# Editing a minibinder against a GNAT family N-acetyltransferase

The target is a GNAT family N-acetyltransferase from uncultured Faecalibaculum sp.

Target sequence: MKNSEHFRYRMWKQSDAWSLYRLSQDKGLAFSCDWKPHGSPMQSLEMIGSKLQNSLCRVILNMKGEAVGSVEICLPDKEITLWLTSRYAEKAACREILQSAVSFAAEEMDLDALWIGVDENSQSHRKLLEACGFQAHHWILREDIDNQEFRRIILFKKSWTDAEVSCSINEPQVS

Starting minibinder: MDEEIEIRYPNGIYVRSSEKLSPSVERAIEKILEENKGKDLSIRVRKRERKNYTIIEIEVEELR

Predicted complex (target, then binder):
């Protein structure tokens, strides 16, 4: 995933365990994922080794090299999971990161679409996804682990279509 | 074939699932049907693995 204006991206490393532990204590912005604080740095280390060290998951770093979140493209579902610490949980940062993830999916993974989910009660997050070029597609019910009820999740989609590509005829003929 | 079973509900609604429906899933489906009376629906029950847990999702699509 290519660096963007305000963020850098790399694979998670086991040396990030302390940073992940600290980040897990900050209930920030989350799309398509549940956020729970980690009980110890050892739990964070285990999560890095078992879940986060894969080719499709990236730690998000600010310009000072500090970890501020995580982004992953989940296959085969083509669903983005995104988490950001509260300091960076704002429209411009999310837009930048989502645009970088879309570019990676389109250019490096040869995907035709990406999905991202938001709880229906999160109006500001829905508007944020729309501003990033995602469109509400359909809804699902997702299990609420805490009370054995289902919550409605709105799945948003951004797709790459031949119509967008075919509109770019920029080669004048020289004769 | 080995991933899904098909369960028929009243009014011609079909539910596809990778496993037998639990009572909580059945209640959720009944609520969906009540909220969407008169619509043709395709309903699929899925298990998804997330980083630390598995969740049940009910995917609903209106058929035209």
């Amino acid at each position: 995933m290519k660096n963007s204006e305000h963020f850098r991206y790399r694979m998670w490393k086991q040396s990030d365990a302390w940073s992940l532990y600290r980040l897990s204590q900050d209930k920030g912005l989350a799309f398509s994922c549940d956020w729970k604080p980690h009980g110890s740095p050892m739990q964070s280390l285990e999560m890095i080794g078992s879940k986060l060290q894969n080719s499709l998951c990236r730690v998000i770093l600010n310009m000072k090299g500090e970890a501020v979140g995580s982004v992953e493209i989940c296959l085969p579902d083509k669903e983005i999971t995104l988490w950001l610490t509260s300091r960076y949980a704002e429209k411009a940062a999310c837009r930048e990161i989502l645009q970088s993830a879309v570019s990676f999916a389109a250019e490096e993974m040869d995907l035709d679409a990406l999905w991202i989910g938001v709880d229906e009660n999160s109006q500001s997050h829905r508007k944020l996804l729309e501003a990033c070029g995602f469109q509400a597609h359909h809804w699902i019910l997702r299990e609420d682990i805490d009370n054995q009820e289902f919550r409605r999740i709105i799945l948003f989609k951004k797709s790459w279509t031949d119509a967008e590509v075919s509109c770019s005829i920029n080669e004048p003929q020289v004769s | 074939m080995d991933e899904e079973i098909e369960i028929r509900y009243p009014n011609g609604i079909y539910v596809r699932s990778s496993e037998k429906l639990s009572p909580s899933v059945e209640r959720a489906i009944e609520k969906i049907l009540e909220e969407n009376k008169g619509k043709d629906l395709s309903i699929r029950v899925r298990k998804r693995e997330r980083k630390n847990y598995t969740i049940i999702e009910i995917e609903v699509e209106e058929l035209r």

Nothing here was tested in a laboratory, so every structure and every change in binding is a computer prediction.

1. What does E35N do in the binder's first helix? The mutant is about as good a predicted binder as the parent sequence, meaning the best design so far, and the edit is set aside. Glu35 forms a salt bridge with target Arg152, while neutral Asn makes no lasting contact. That bridge appears dispensable.

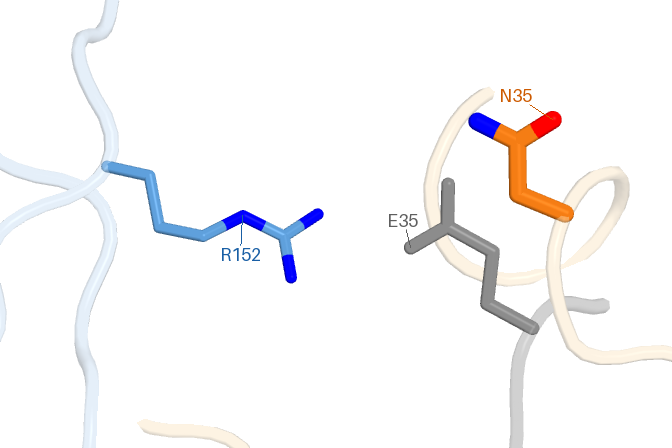
E35N near target Arg152, with the old side chain gray, the new one orange and target residues blue. The close-ups each come from a single predicted structure, whose polar contacts are dashed; the text follows the consensus of the predictions, so the two can differ.

2. How does A28G, in the same helix, fare? It gives a poorer predicted binder and is dropped. Ala28 rests against target Phe150, but with Gly the binder cannot be placed reliably. Losing the methyl group may cost both that contact and some helix stability.

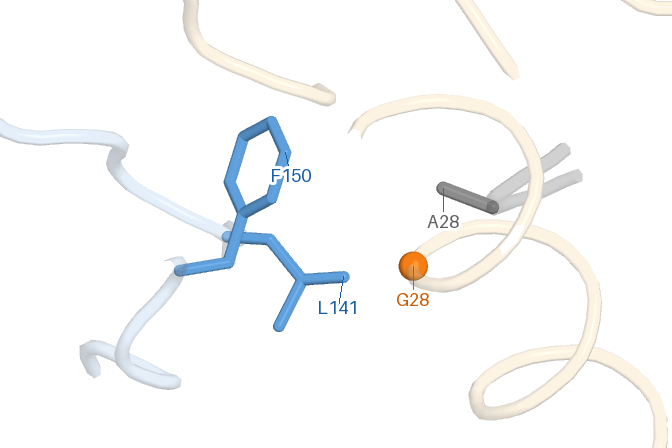
A28G beside target Leu141 and Phe150.

3. What comes of V60W in the binder's fourth strand? The mutant is neither a better nor a poorer predicted binder, so Val stays. Val60 lies against target Trp139, and Trp also reaches target Ile140, Leu141 and Arg152. Covering more surface brings no evident gain here.

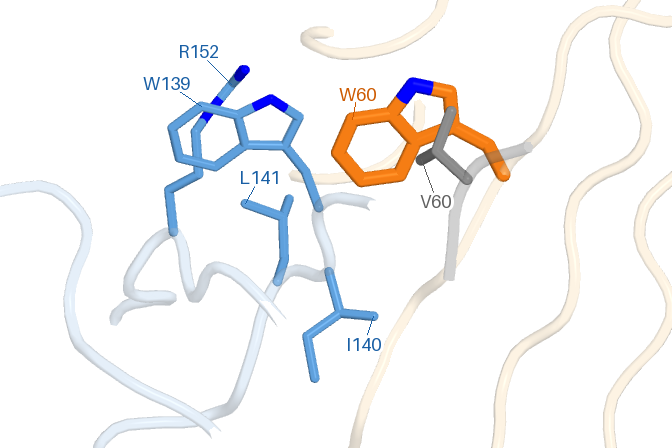
V60W with target Trp139, Ile140, Leu141 and Arg152.

4. And E57G, on the same strand? This is a far poorer predicted binder, and it is discarded. Glu57 packs against target Ile140 and Arg142 and forms a salt bridge with the arginine. The mutant has no dependable pose, plausibly because Gly removes these interactions and also loosens the strand.

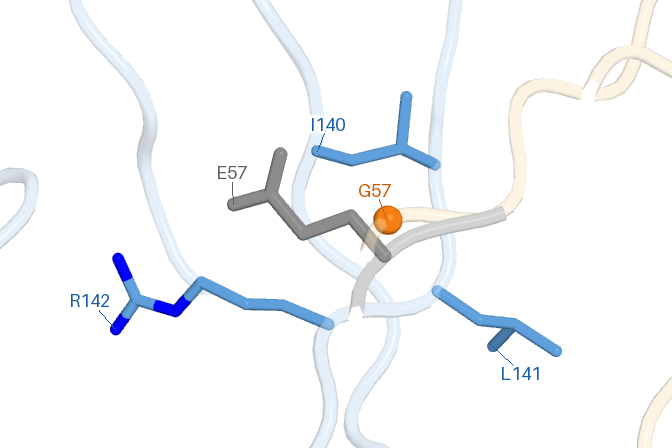
E57G beside target Ile140, Leu141 and Arg142.

5. What happens when Y53F and E57W are combined? The result is a poorer predicted binder, and neither edit is kept. Binder Tyr53, which contacts target Ile145, loses its hydroxyl, and position 57 loses the charge that pairs with target Arg142. The mutant's placement is uncertain, and the two effects cannot be separated.

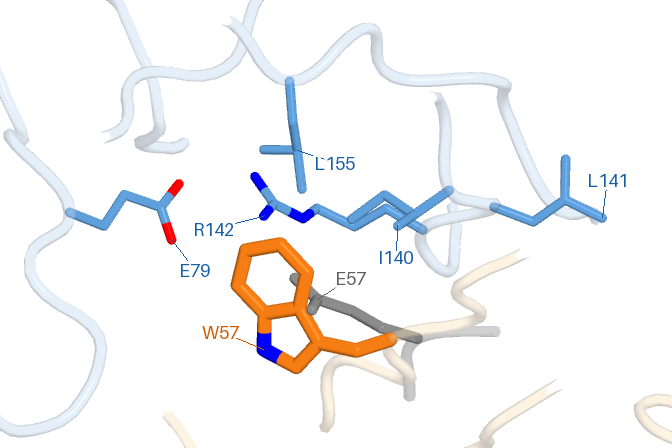
E57W laid onto the earlier pose, near target Glu79, Ile140, Arg142 and Leu155.

6. How does E57R compare? It is a poorer predicted binder than the parent sequence, which stands. No reliable complex emerges, but a likely explanation is that the edit puts a positive charge where the binder's Glu attracted target Arg142.

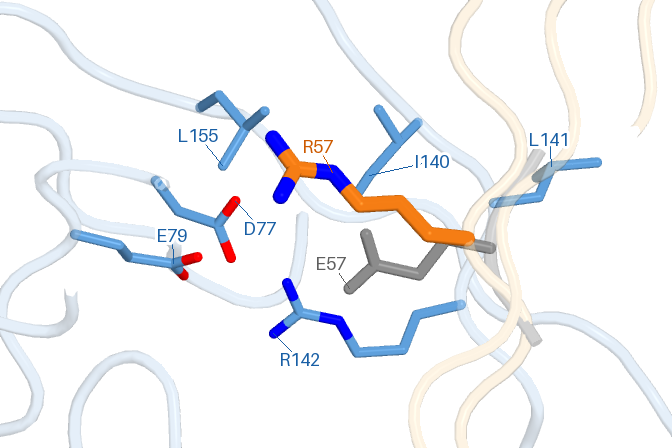
E57R laid onto the earlier pose, near target Asp77, Glu79, Ile140 and Arg142.

7. What do N36D and I56L do together? They leave an equally good predicted binder and are not retained. Binder loop position 36 has no stable target contact either way. Leu56, like Ile, makes a backbone hydrogen bond with target Glu143 and packs against Glu143 and Phe150, so either hydrophobic shape seems to fit. Binder Lys51 also gains contact with target Asn54.

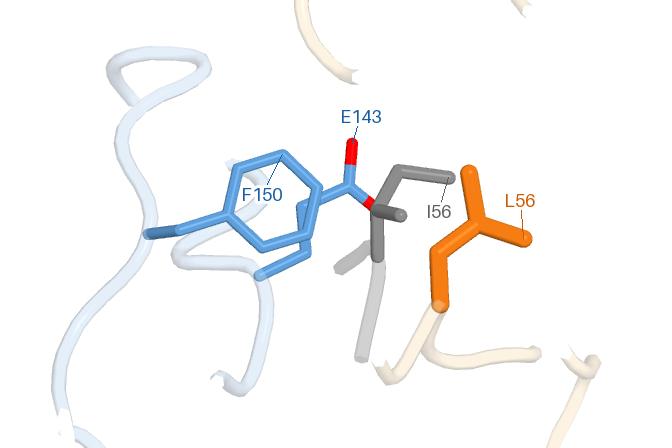
I56L beside target Glu143 and Phe150.

8. What about N52F with E57D? The pair makes a better predicted binder and becomes the parent sequence. In a binder loop, Asn52 only grazes target Lys51, whereas Phe packs against target Met47 and Lys51. Asp57 preserves the contacts with target Ile140 and Arg142, salt bridge included. Either the added nonpolar contact or the shorter acid could be responsible.

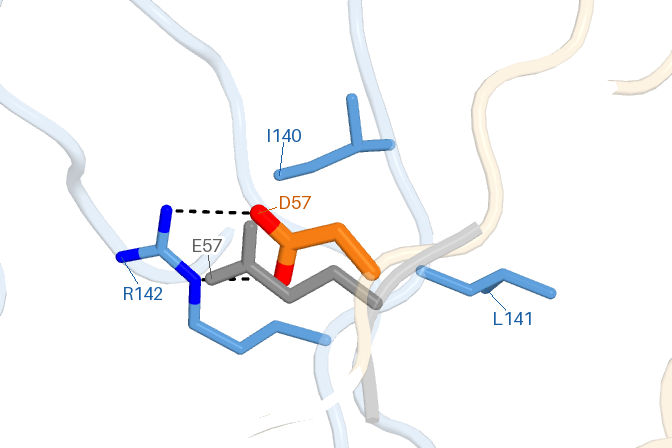
E57D beside target Ile140, Leu141 and Arg142.

9. Where does S24E, in the binder's first helix, lead? It yields a comparable predicted binder, and Ser remains. Both side chains merely brush target Gln148 and Phe150, so the added charge seems to find no partner.

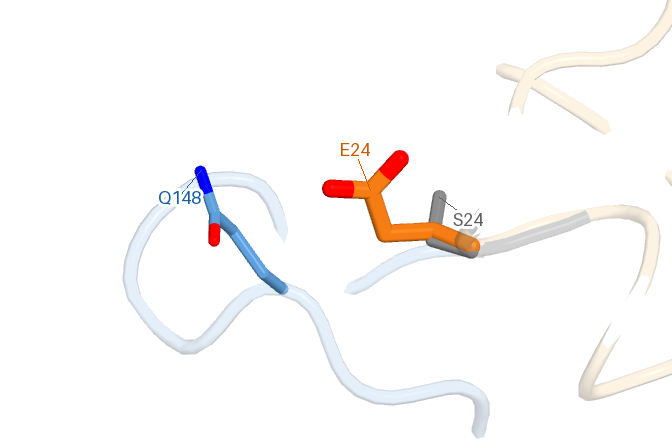
S24E near target Gln148, with the old binder laid onto the new pose.

10. What is the effect of D57T? A far poorer predicted binder results, so Asp stays. Thr is similar in size and generally suits strands, but it cannot replace the salt bridge to target Arg142, and the binder's position becomes uncertain. Together with the Gly and Arg mutants, this points to a need for negative charge.

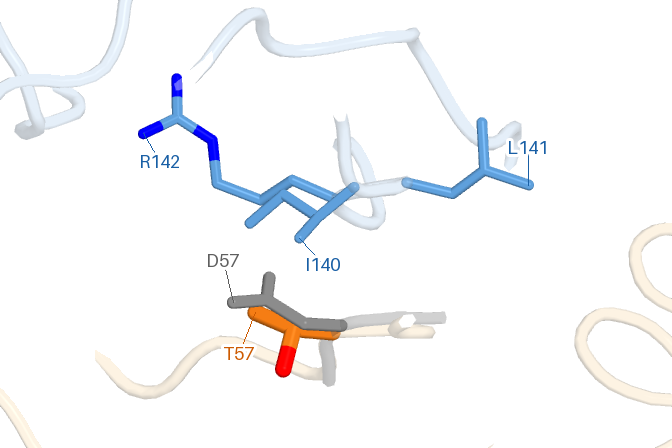
D57T beside target Ile140, Leu141 and Arg142.

11. How does the binder's loop take F52E? As a predicted binder the mutant is about level with the parent sequence, which keeps Phe. Glu still lies against target Met47 but loses target Lys51. An aromatic ring seems unnecessary in this pose, which hints, without proof, that E57D contributed to the earlier gain.

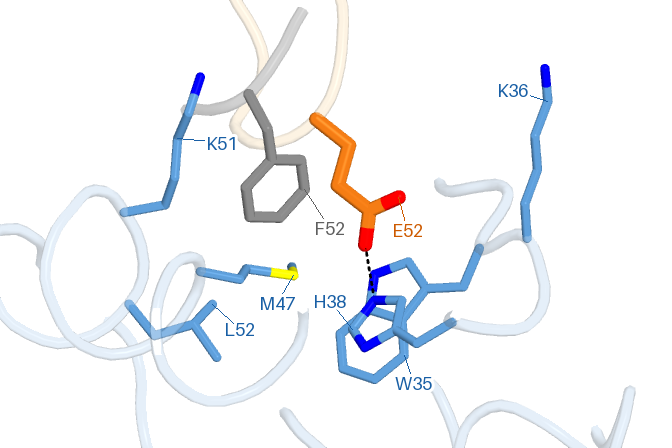
F52E among target Trp35, Met47, Lys51 and Leu52.

12. What follows from R48E in the binder's third strand? The mutant is a poorer predicted binder and is rejected. Arg48 packs against target Asp77 and forms a salt bridge with it. Glu instead brings a negative charge close to that acid, probably turning attraction into repulsion.

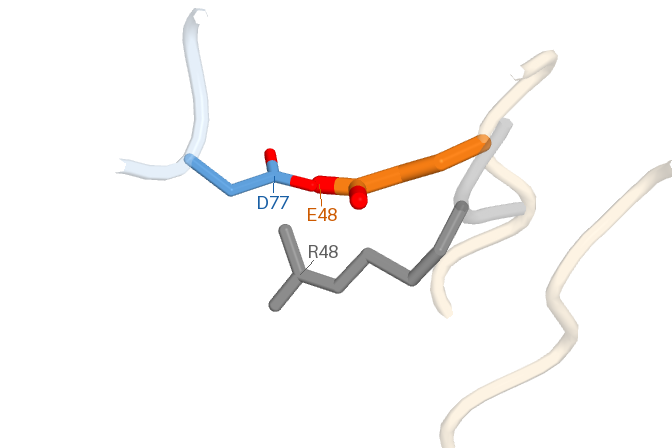
R48E beside target Asp77.

13. How do E35D and I58A fare as a pair? They make a far poorer predicted binder, and both are dropped. Binder Glu35 now hardly reaches target Arg152, while Ile58 packs against target Phe150 and makes a backbone hydrogen bond with target Leu141. The mutant has no trustworthy pose. Since position 35 tolerated Asn, lost packing at 58 is the likelier cause, though it is not tested alone.

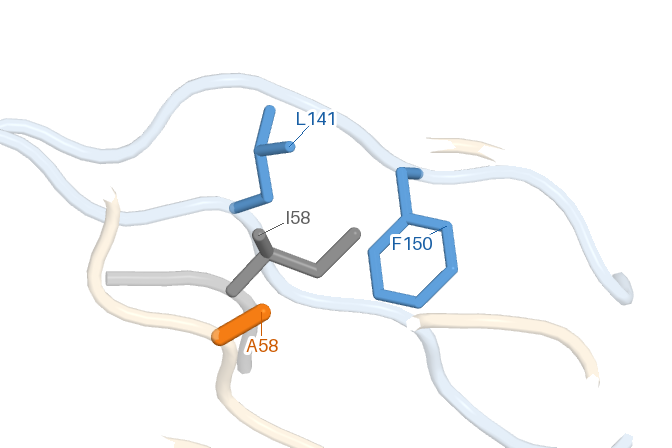
I58A beside target Leu141 and Phe150.

14. What does I58W do at that position? It too is a far poorer predicted binder, so Ile stays. The complex cannot be modelled with confidence. The bulky ring may crowd target Phe150 and disturb the backbone pairing with target Leu141. Alongside the Ala mutant, this suggests a space suited to a medium-sized side chain.

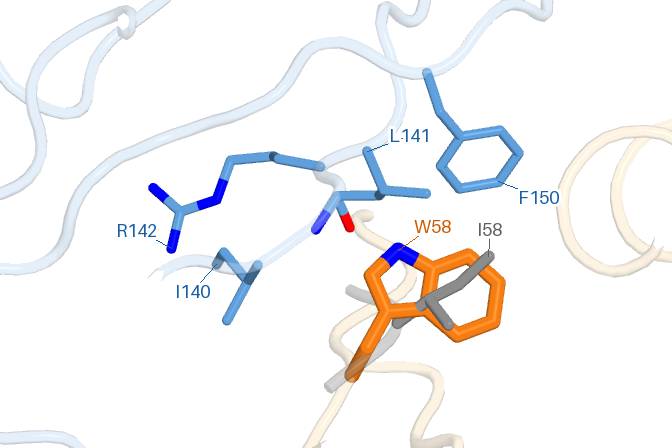
I58W laid onto the earlier pose, near target Ile140, Leu141, Arg142 and Phe150.

15. What happens with V25A in the binder's first helix? The mutant is a better predicted binder and takes over as the parent sequence. Ala still touches target Phe150, but the pose shifts and binder Arg27 gains a hydrogen bond to the backbone of target Gln148. Binder Asp57 stops packing against target Arg142, though their salt bridge survives, and binder Glu59 eases away from target Ile140. The smaller, helix-favoring residue may let the helix settle more comfortably.

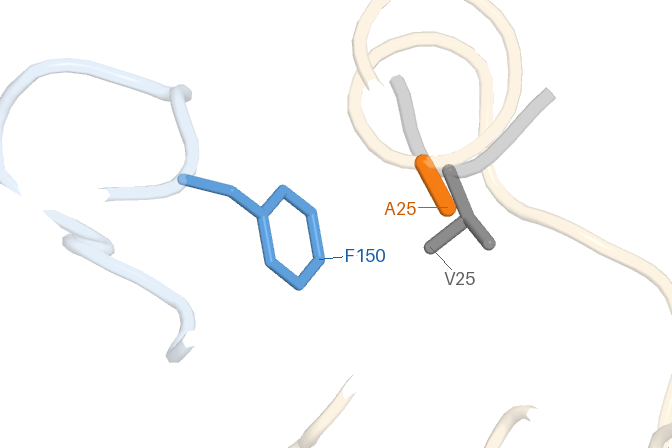
V25A beside target Phe150.

16. And E59R, in the binder's fourth strand? It produces a poorer predicted binder and is not kept. Glu59 scarcely meets target Ile140, while Arg packs against target His138 and Ile140. These added contacts do not explain the decline.

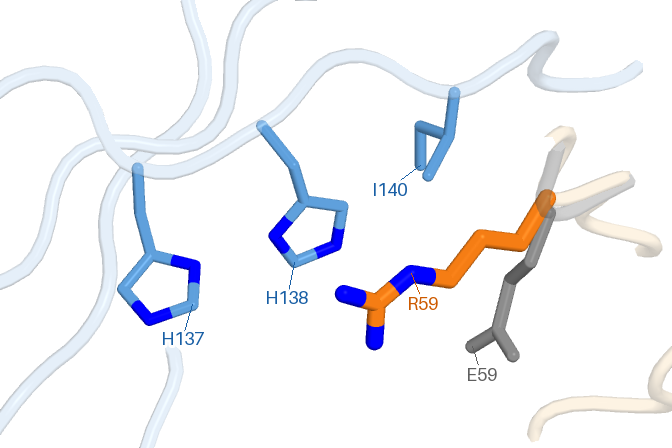
E59R with target His137, His138 and Ile140.

17. What comes of I56N together with D57W? This mutant is a far poorer predicted binder, leaving the parent sequence unchanged. Binder Asn56 retains the contacts of Ile and adds a hydrogen bond to target Glu143, but sets a polar group against target Phe150. Trp57 packs against target Ile140 and Arg142 without the salt bridge. Elsewhere, binder Lys51 meets the target's own Lys51, and binder Arg50 leaves target Cys74. The missing acid fits the earlier results at 57, but either edit could contribute.

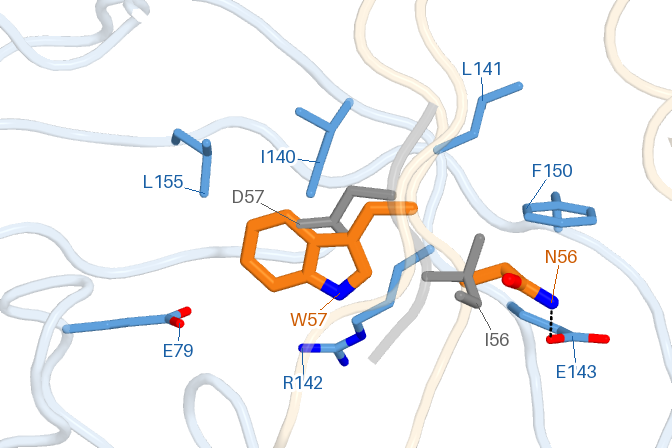
I56N and D57W near target Ile140, Arg142, Glu143 and Phe150.

18. What does K51A do in the binder's loop? It gives a better predicted binder and is carried forward. Binder Lys51 only skims target Asn54, whereas Ala packs against target Cys57 and its backbone forms a hydrogen bond with target Glu72. As the pose shifts, binder Arg50 gains target Thr81, and binder Phe52 trades target Ser50 and Lys51 for Trp12 and Trp35. Removing the long, charged side chain may allow the loop to sit deeper.

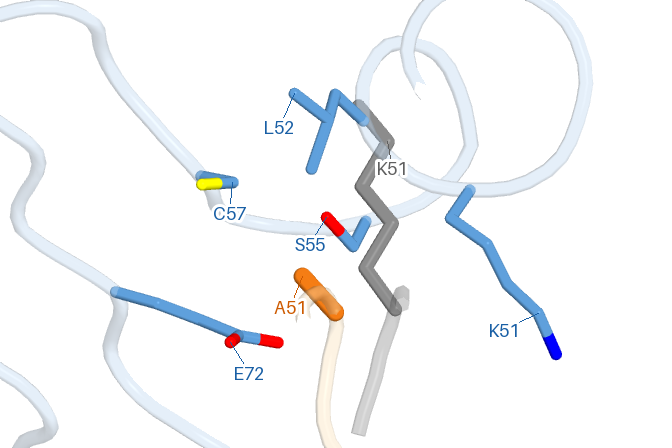
K51A near target Lys51, Leu52, Cys57 and Glu72, with the old binder laid onto the new pose.

The best design carries V25A, K51A, N52F and E57D. It is a far better predicted binder than the start, and its interface is modelled with confidence.

Final sequence: MDEEIEIRYPNGIYVRSSEKLSPSAERAIEKILEENKGKDLSIRVRKRERAFYTIIDIEVEELR

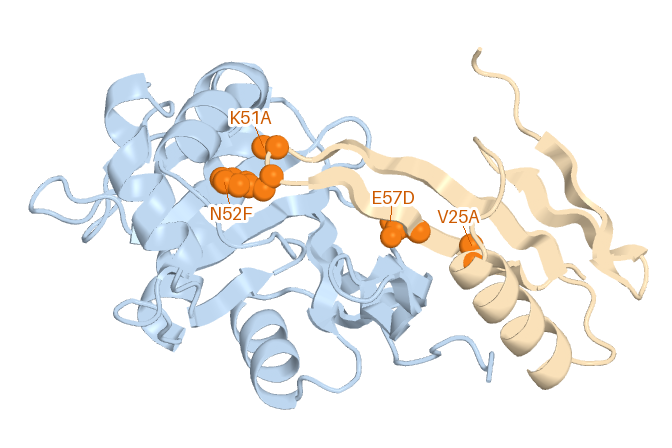
The final complex, with the target pale blue, the binder pale orange and side chains that differ from the start as orange spheres.

What does this target want from a binder? The predictions favor a strand that pairs with the backbone of target Leu141 and Glu143 through binder positions 58 and 56. Both suit medium-sized hydrophobic side chains against target Phe150: Ile at 58, and Ile or Leu at 56. Between them, position 57 needs an acid facing target Arg142. The binder's helix meets Phe150 best with Ala at 25 and 28.

Nearby, the predictions favor binder Arg48 opposite target Asp77 and a small residue at binder position 51. In the final model, binder Arg50 forms salt bridges with target Asp77 and Glu79, and binder Phe52 nestles among target Trp12, Trp35, Met47, Leu52 and Trp83, although its ring is not tested in that pose.

The changes to avoid in the binder are loss of the acid at 57, Gly at 28, charge reversal at 48 or 59, and Trp or probably Ala at 58. Extra contacts alone, as with Trp at 60, do not ensure a better predicted binder.